# Designing a minibinder for a bacterial peptidase A2 domain-containing protein

The target is a bacterial peptidase A2 domain-containing protein, possibly just one domain of it.

Target sequence: MGHIMSNIAIKGEKGEQTLTEILVDTGATYTVLSPEVVKEVGAMKASFTTDVELGDGRKVKAAVYLASASIDGREGPVIILSFEGAKEVIGVQTLESLGLKLDPTTGKLKATRPKGVAYFYNMSCSISKKL

Starting binder sequence: DEVDVYVNVIPGFNEEDKKAFKKFAKLFKSKKKIPGVEVVGFFGKEGDTANPLVLYENAIFMVSLDVKKLSKKEALEKIKKILEKAFEEYKKLQ

Predicted starting complex, target first:
């Protein structure tokens, strides 16, 4: 995948903030945003953290948030991981929630779903314990 | 027919988180009740996708369903069946 950037609006209890030119990272399951963003919009903070392994092998504990996300007029729930010094990315879960996918030929997001394919995250064989 | 569905499960929610989730759910205009589920939050339809978000027991269930060819009634019935199956599988893992 090439380097794909997107704008994304994040909305929580306190308000909405539009972030510009955020990397779309298909290697990241969850969206990662800075503590400043999630606090400013008032995203819902879960009482637990999760472990995240960074690209350089370091492991950090990330706070877990829920918020509303919007890209190109599509709105849906987003799971956000957040920790100090986070490099902000849009993860696959957000794209799937919004019904978007990366178009590698144009380097842009497009609104689509594969016809005739059911995607179940652990419905038939397992429900993942990872978070 | 095959169904285009995405489901993600986030366990670990305690009673304080459940209270916060109810408050969070008020951000969204569309809420539907599903029989057998105490707290339900739905996100509104955006384009061709329905994005229900449901709190069940100690977990958030996130569903993304393609509804382009479905009536509202058909979409709700499919979401109900998907969630019932997901709840069953989740309970087996507890």
């Amino acid at each position: 995948m090439g380097h794909i950037m997107s704008n994304i609006a994040i909305k929580g209890e306190k308000g909405e903030q539009t972030l510009t030119e955020i990397l779309v990272d298909t290697g990241a399951t969850y969206t990662v945003l800075s503590p400043e963003v999630v606090k400013e919009v008032g995203a819902m903070k879960a009482s637990f953290t999760t472990d995240v392994e960074l690209g350089d092998g370091r492991k950090v504990k990330a706070a877990v948030y829920l918020a509303s996300a919007s890209i190109d007029g599509r709105e849906g729930p987003v799971i956000i991981l957040s920790f100090e010094g986070a490099k902000e990315v849009i993860g696959v879960q957000t794209l799937e929630s919004l019904g978007l996918k990366l178009d590698p030929t144009t380097g842009k997001l497009k609104a689509t779903r594969p016809k005739g394919v059911a995607y179940f995250y652990n419905m038939s064989c397992s429900i993942s314990k990872k978070l | 027919d095959e169904v285009d569905v995405y489901v993600n499960v986030i366990p670990g929610f305690n009673e304080e988180d459940k209270k916060a989730f109810k408050k969070f759910a008020k951000l969204f205009k569309s809420k539907k009740k599903i029989p057998g589920v105490e707290v339900v939050g739905f996100f509104g339809k955006e384009g061709d996708t329905a994005n229900p978000l449901v709190l069940y027991e100690n977990a958030i269930f996130m569903v993304s369903l393609d509804v382009k060819k479905l009536s509202k009634k058909e979409a709700l019935e499919k979401i109900k069946k998907i969630l019932e199956k997901a709840f069953e599988e989740y309970k087996k893992l507890q």

All structures and effects on binding described here come from computer prediction, not laboratory measurement.

## I10L + F13L + M62L

Q: What do leucines in the binder's first strand, the following loop and the fifth strand do?

A: They are predicted to be very helpful, and this mutant becomes the incumbent, the design to beat. Like the isoleucine before it, Leu10 contacts target Ile79, but it trades target Phe48 for Leu66 and Met123. Leu62 keeps methionine's contacts with target Pro77 and Ile79 and adds Leu66. Leu13 only grazes target Phe48, which phenylalanine rested against. Leucine may fit this hydrophobic patch better, though no single mutation can be credited.

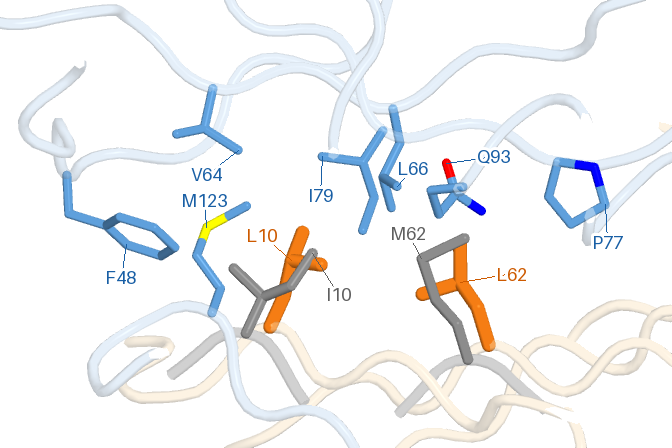
I10L and M62L near target Leu66, Pro77, Ile79 and Met123, with old side chains gray, new ones orange and target residues blue. Each close-up shows one of several predicted models, with close polar atoms joined by dashes; the description keeps to bonds found in a majority of the models.

## D17S + T49S + F61Y

Q: How do two serines and a tyrosine fare?

A: The prediction is strongly harmful. Asp17, in the binder's first helix, hydrogen-bonds to target Ser47, including its backbone. The shorter, uncharged serine loses those bonds, and the binder shifts. Positions 49 and 61 make little contact either way, so the lost bonds are the likeliest cause.

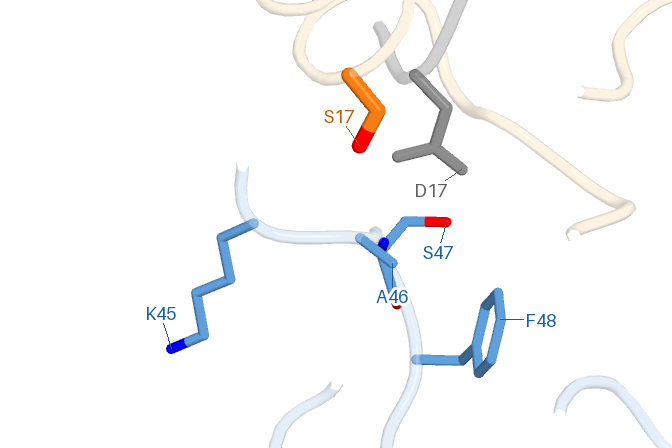
D17S beside target Lys45, Ala46, Ser47 and Phe48.

## N8G + F43Y + L65F

Q: What about a glycine in the first strand, with aromatic changes elsewhere?

A: This mutant is predicted to be harmful. Gly8 gives up asparagine's contact with target Gln93, and Phe65 loses leucine's contact with target Pro114. Tyr43 adds target Ser68, apparently too little to compensate. Glycine's flexibility may also loosen the strand.

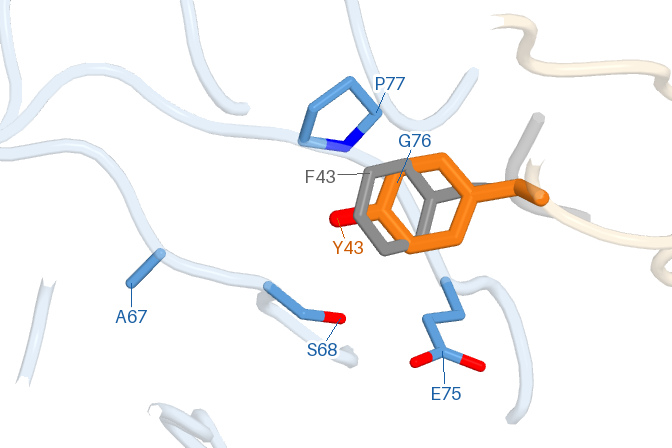
F43Y beside target Ser68, Gly76 and Pro77.

## T49R + L65M

Q: Do longer side chains suit the fourth and fifth strands?

A: The pair is predicted to be helpful and becomes the incumbent. Where threonine only skims the surface, Arg49 lies against target Leu98 and Gly99, despite the like charge of target Arg74 nearby. Met65 loses the contact with target Pro114, so arginine's reach is the more plausible benefit.

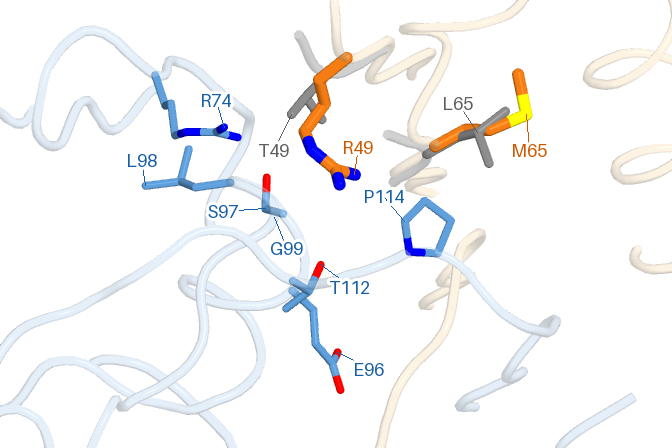
T49R and L65M with target Arg74, Leu98, Gly99 and Pro114.

## A20L + N51L

Q: What if the first helix and fourth strand each receive a leucine?

A: A very harmful effect is predicted. Leu20 meets target Met44, as alanine does. Leu51 still touches target Pro77 but cannot make asparagine's hydrogen bond to the backbone of target Ser97. Leaving that polar group without its partner may be costly.

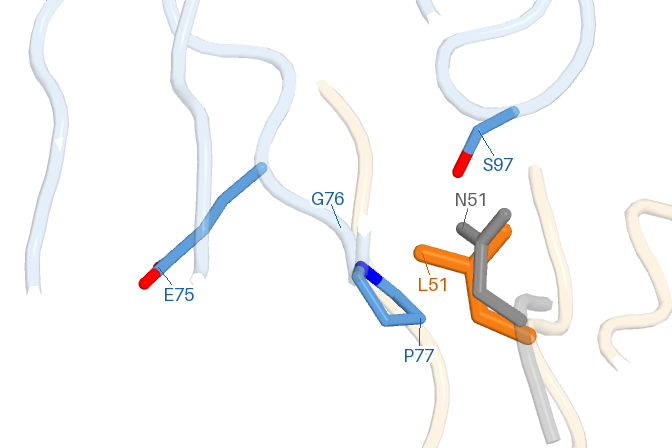
N51L near target Pro77 and Ser97.

## F42H + G47Q + R49T

Q: What happens when a loop turns more polar and position 49 reverts to threonine?

A: The combination is predicted to be harmless but no real gain, so the incumbent stays. Gln47 reaches target Arg74 and hydrogen-bonds to the backbone of target Glu75, where glycine has no lasting contact. However, His42 loses phenylalanine's packing on target Glu75 through Pro77, and Thr49 loses arginine's on target Leu98 and Gly99. Gains and losses may cancel.

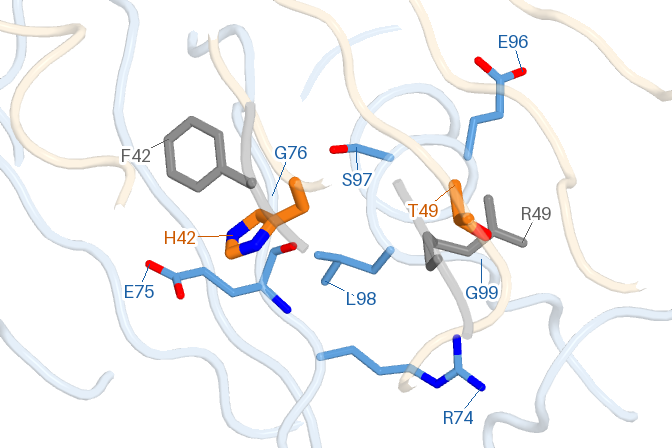
R49T and F42H with target Glu75, Gly76, Leu98 and Gly99.

## V37L + F42H + G47Q

Q: And the same loop mutations with Arg49 retained and a leucine in the third strand?

A: This version is predicted to be helpful and takes over as incumbent. Gln47 again bonds to the backbone of target Glu75, and His42 rests on that residue. Position 37 makes no lasting target contact before or after. Comparison with the previous mutant argues for Arg49, although an indirect contribution from Leu37 remains possible.

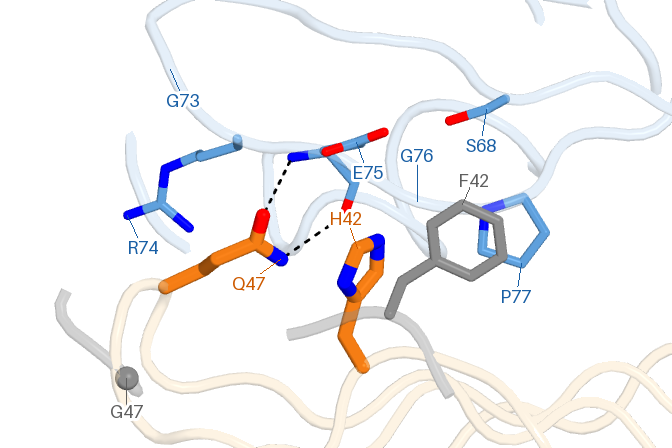
F42H and G47Q beside target Arg74, Glu75, Gly76 and Pro77.

## F24V + H42Y + D66V

Q: How do two valines and a loop tyrosine compare?

A: They are predicted to be severely harmful. Phe24, in the first helix, spans target Met44, Leu66 and Ala67, whereas valine reaches only Met44, probably leaving a gap. Tyr42 loses target Glu75, while binder Val66 gains target Pro114. The backbone pairing between the binder's first strand and the target also changes.

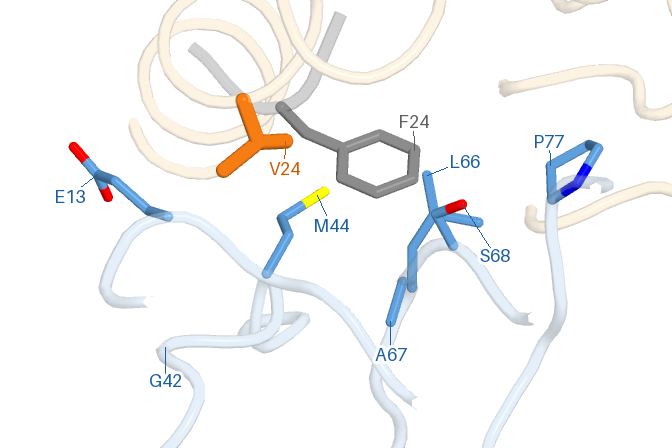
F24V near target Met44, Leu66 and Ala67.

## D4L + I60L

Q: What do leucines in the first and fifth strands bring?

A: The predicted effect is harmful. Leu4 keeps aspartate's contact with target Pro114 and adds Gly116 and Tyr119. But Leu60, branched differently from isoleucine, nearly loses target Leu66, and binder Leu10 loses it too. That hydrophobic packing may matter more than the added contacts.

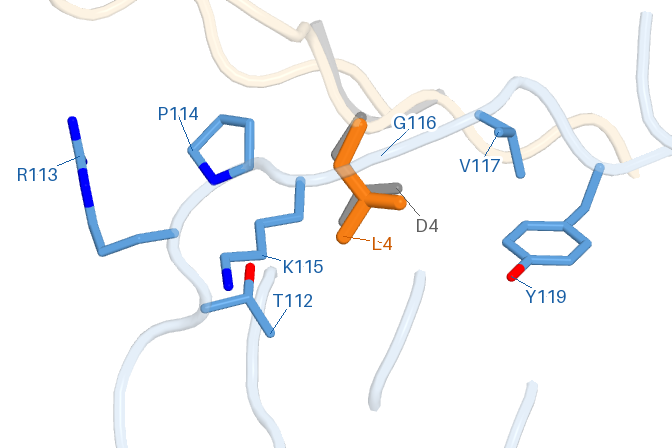
D4L beside target Pro114, Gly116 and Tyr119.

## F28W + A86L

Q: Is there room for more bulk in a loop and the second helix?

A: These mutations are predicted to be harmless, without displacing the incumbent. Trp28 extends phenylalanine's contact with target Pro77 to Ser68, Glu75 and Gly76. Leu86, like alanine, touches target Phe120. Binder Leu62 meanwhile loses target Ile79, among other losses that may offset the wider coverage.

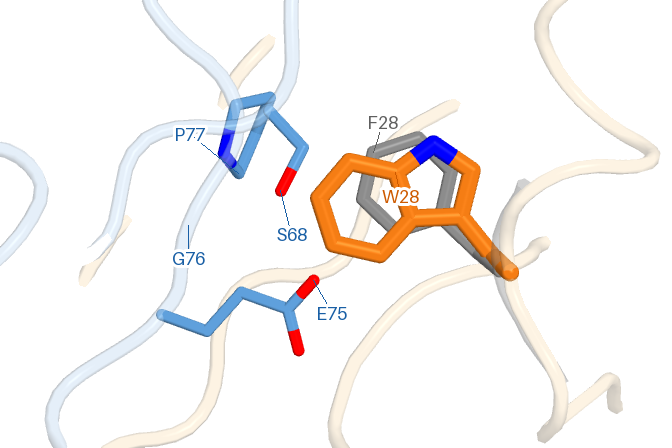
F28W beside target Ser68, Glu75, Gly76 and Pro77.

## I60L + K85F + Y90T

Q: What if I60L accompanies two mutations in the second helix?

A: The mutant is predicted to be harmful. Leu60 again retreats from target Leu66. Phe85 exchanges lysine's contact with target Leu131 for Phe120, and position 90 remains marginal. Both I60L mutants fall behind, which points toward isoleucine, though neither isolates it.

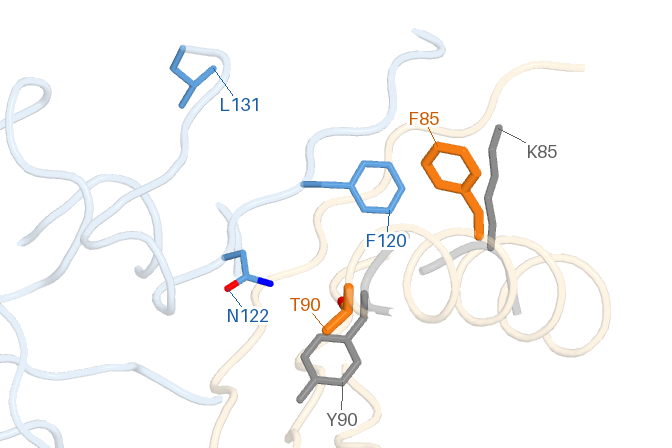
K85F and Y90T with target Phe120, Asn122 and Leu131.

## A20F + D66M + A86Y

Q: Can both helical alanines become aromatic, alongside a methionine in the fifth strand?

A: The model predicts this to be highly harmful. Phe20 still contacts only target Met44, and Met66 gains target Pro114, but Tyr86 leaves target Phe120 for Met123. The binder shifts, and its Val5 loses backbone bonds to target Val117 and Tyr119. The rings may be too large for these sites.

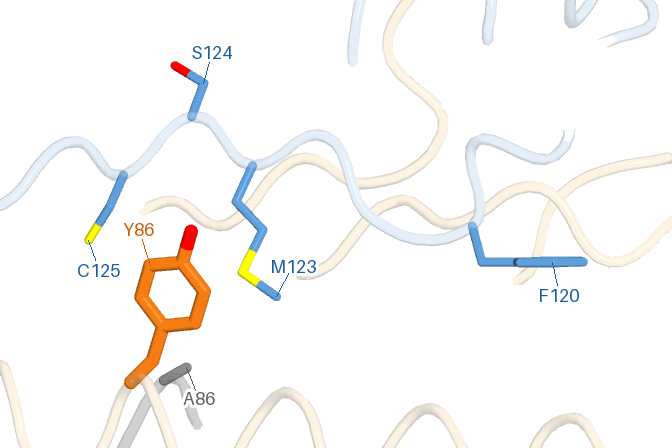
A86Y near target Phe120, Met123, Ser124 and Cys125.

## L13M + N14V + L27P

Q: What follows from two loop mutations and a proline in the first helix?

A: Together they are predicted to be very harmful, and the binder docks differently. Met13 gains packing on target Phe48, but Val14 cannot make asparagine's hydrogen bond to target Ser47. Pro27 loses leucine's contact with target Gly12 and, lacking a backbone NH, may distort the helix.

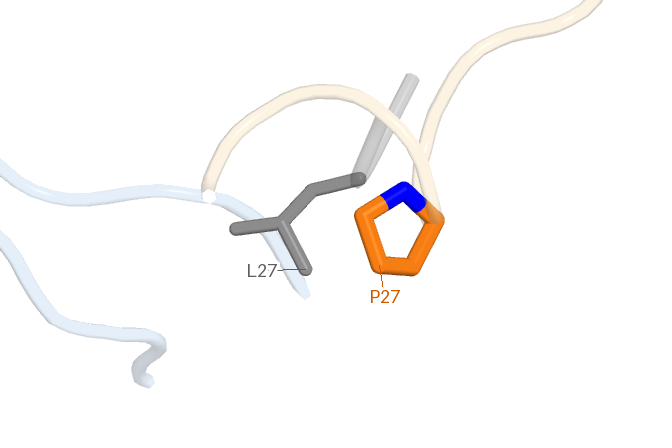
L27P, with the incumbent laid onto the mutant's pose and no target residue near enough to draw.

## D17W + L53V + E89Q

Q: How does the binder take two acid replacements and a valine in the fourth strand?

A: The result is predicted to be strongly harmful. Trp17 covers target Met44, Lys45, Ala46 and Leu66 and bonds to the Lys45 backbone, yet binder positions 14 and 17 both lose their bonds to target Ser47. Gln89 replaces glutamate's salt bridge to target Lys129 with a hydrogen bond. Val53 keeps target Pro77. Extra surface seems a poor substitute for specific polar pairing.

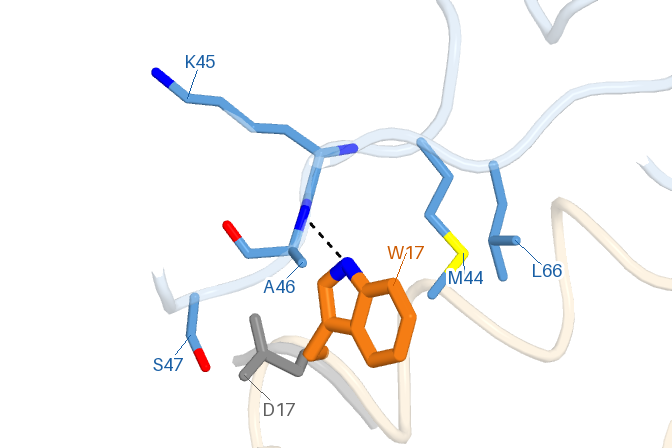
D17W among target Met44, Lys45, Ala46, Ser47 and Leu66.

## V7W + V9E + N14Y

Q: What if the first strand's valines and a loop asparagine are replaced?

A: This is predicted to be severely harmful, and no reliable complex emerges. In the incumbent, Val7 and Val9 flank target Phe120 and form backbone bonds along target Tyr119, Tyr121 and Met123, while Asn14 bonds to target Ser47. Bulk and charge could disrupt that pairing, but there are no dependable new contacts to inspect.

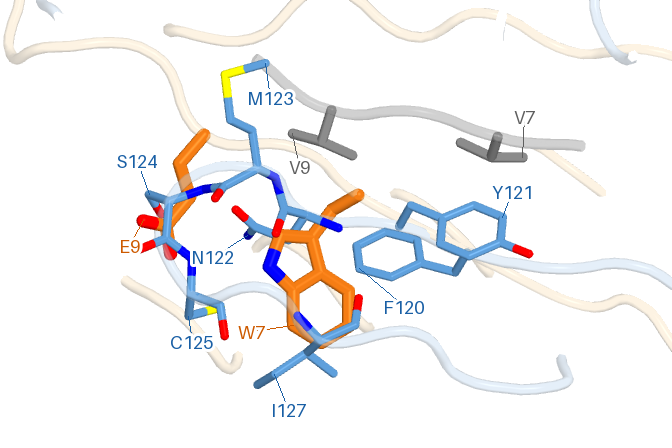
V9E and V7W laid onto the incumbent's pose, beside target Phe120 through Cys125 and Ile127.

## E2L + A86M + L93F

Q: What do hydrophobic substitutions near both ends of the binder do?

A: They are predicted to be harmful. Leu2 keeps target Gly116 and adds Val117. Met86 moves from target Phe120 to Tyr121, and Phe93 trades leucine's contacts with target Phe120, Asn122 and Ile127 for Met123. First-strand backbone bonds also break, suggesting that the second helix helps hold the target strand in place.

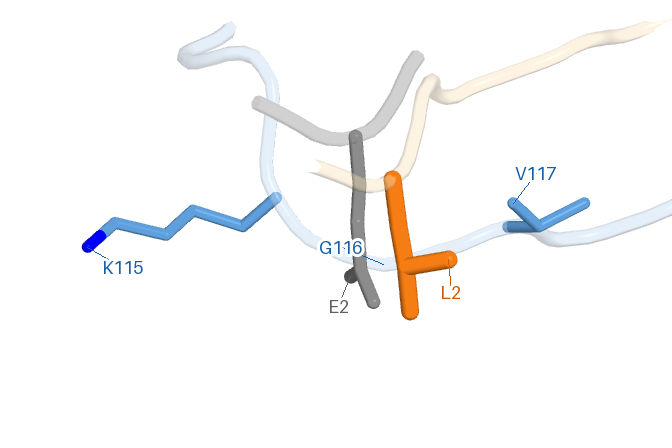
E2L beside target Lys115, Gly116 and Val117.

## N14G + R49S + I82G

Q: What happens when three side chains shrink?

A: A highly harmful outcome is predicted, with the binder displaced. Gly14 loses the bond to target Ser47, and Ser49 loses arginine's contact with target Gly99. Position 82 has no lasting target contact, but glycine there may destabilize the second helix.

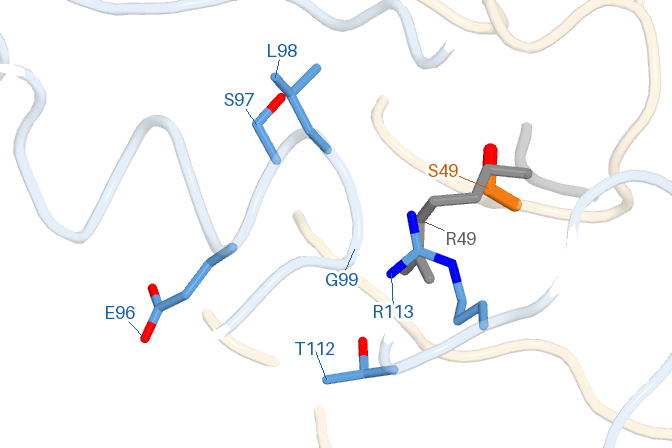
R49S near target Leu98, Gly99 and Arg113.

## S30N + H42F + R49I

Q: How about restoring Phe42, with asparagine in a loop and isoleucine at 49?

A: These changes are predicted to be harmful. Phe42 loses histidine's contact with target Glu75, Ile49 retains target Gly99, and position 30 stays off the interface. The binder shifts and its Val5 loses backbone bonds to the target, which these local contacts do not readily explain.

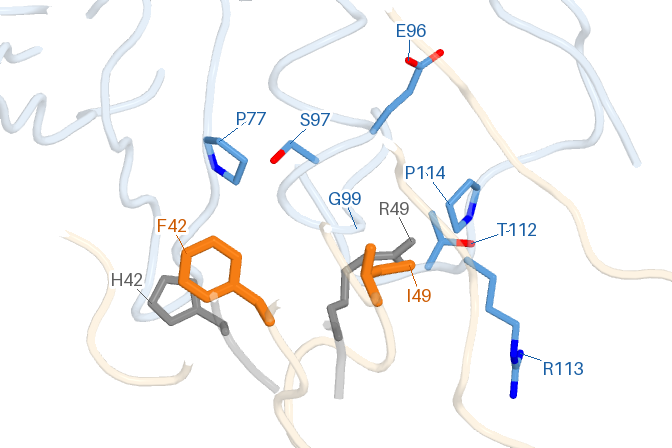
R49I and H42F with target Pro77, Ser97 and Gly99.

## What this target wants

The best design is the V37L + F42H + G47Q mutant, which also carries I10L + F13L + M62L and T49R + L65M. It is predicted to bind far better than the starting design, with a confidently modelled interface.

Final binder sequence: DEVDVYVNVLPGLNEEDKKAFKKFAKLFKSKKKIPGLEVVGHFGKEQDRANPLVLYENAIFLVSMDVKKLSKKEALEKIKKILEKAFEEYKKLQ

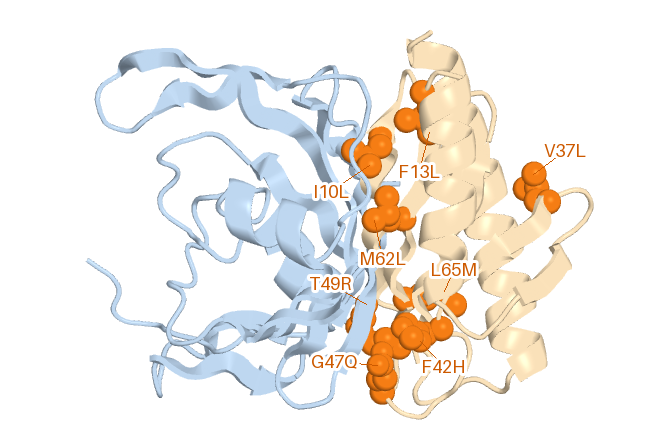
The whole final complex, with the target pale blue, the binder pale orange and side chains that differ from the start as orange spheres.

Because every mutant combines mutations, preferences at single positions are inferences. The predictions favor a first strand paired with the backbone of target Val117 through Met123, with binder Val7, Val9 and Leu93 around target Phe120. They favor binder Leu10, Phe24, Ile60 and Leu62 on the hydrophobic patch formed by target Met44, Leu66, Pro77 and Ile79.

Around these, they favor matched polar groups: binder Asn14 and Asp17 for target Ser47, Gln47 for the target Glu75 backbone, Asn51 for the target Ser97 backbone, and Glu89 for target Lys129. The long binder Arg49 appears to suit the surface near target Gly99.

The predictions disfavor trading those polar partners for hydrophobic bulk, shrinking binder Phe24, enlarging binder Ala20, putting bulk or charge at binder positions 7 and 9, and placing glycine or proline in the binder's helices and strands.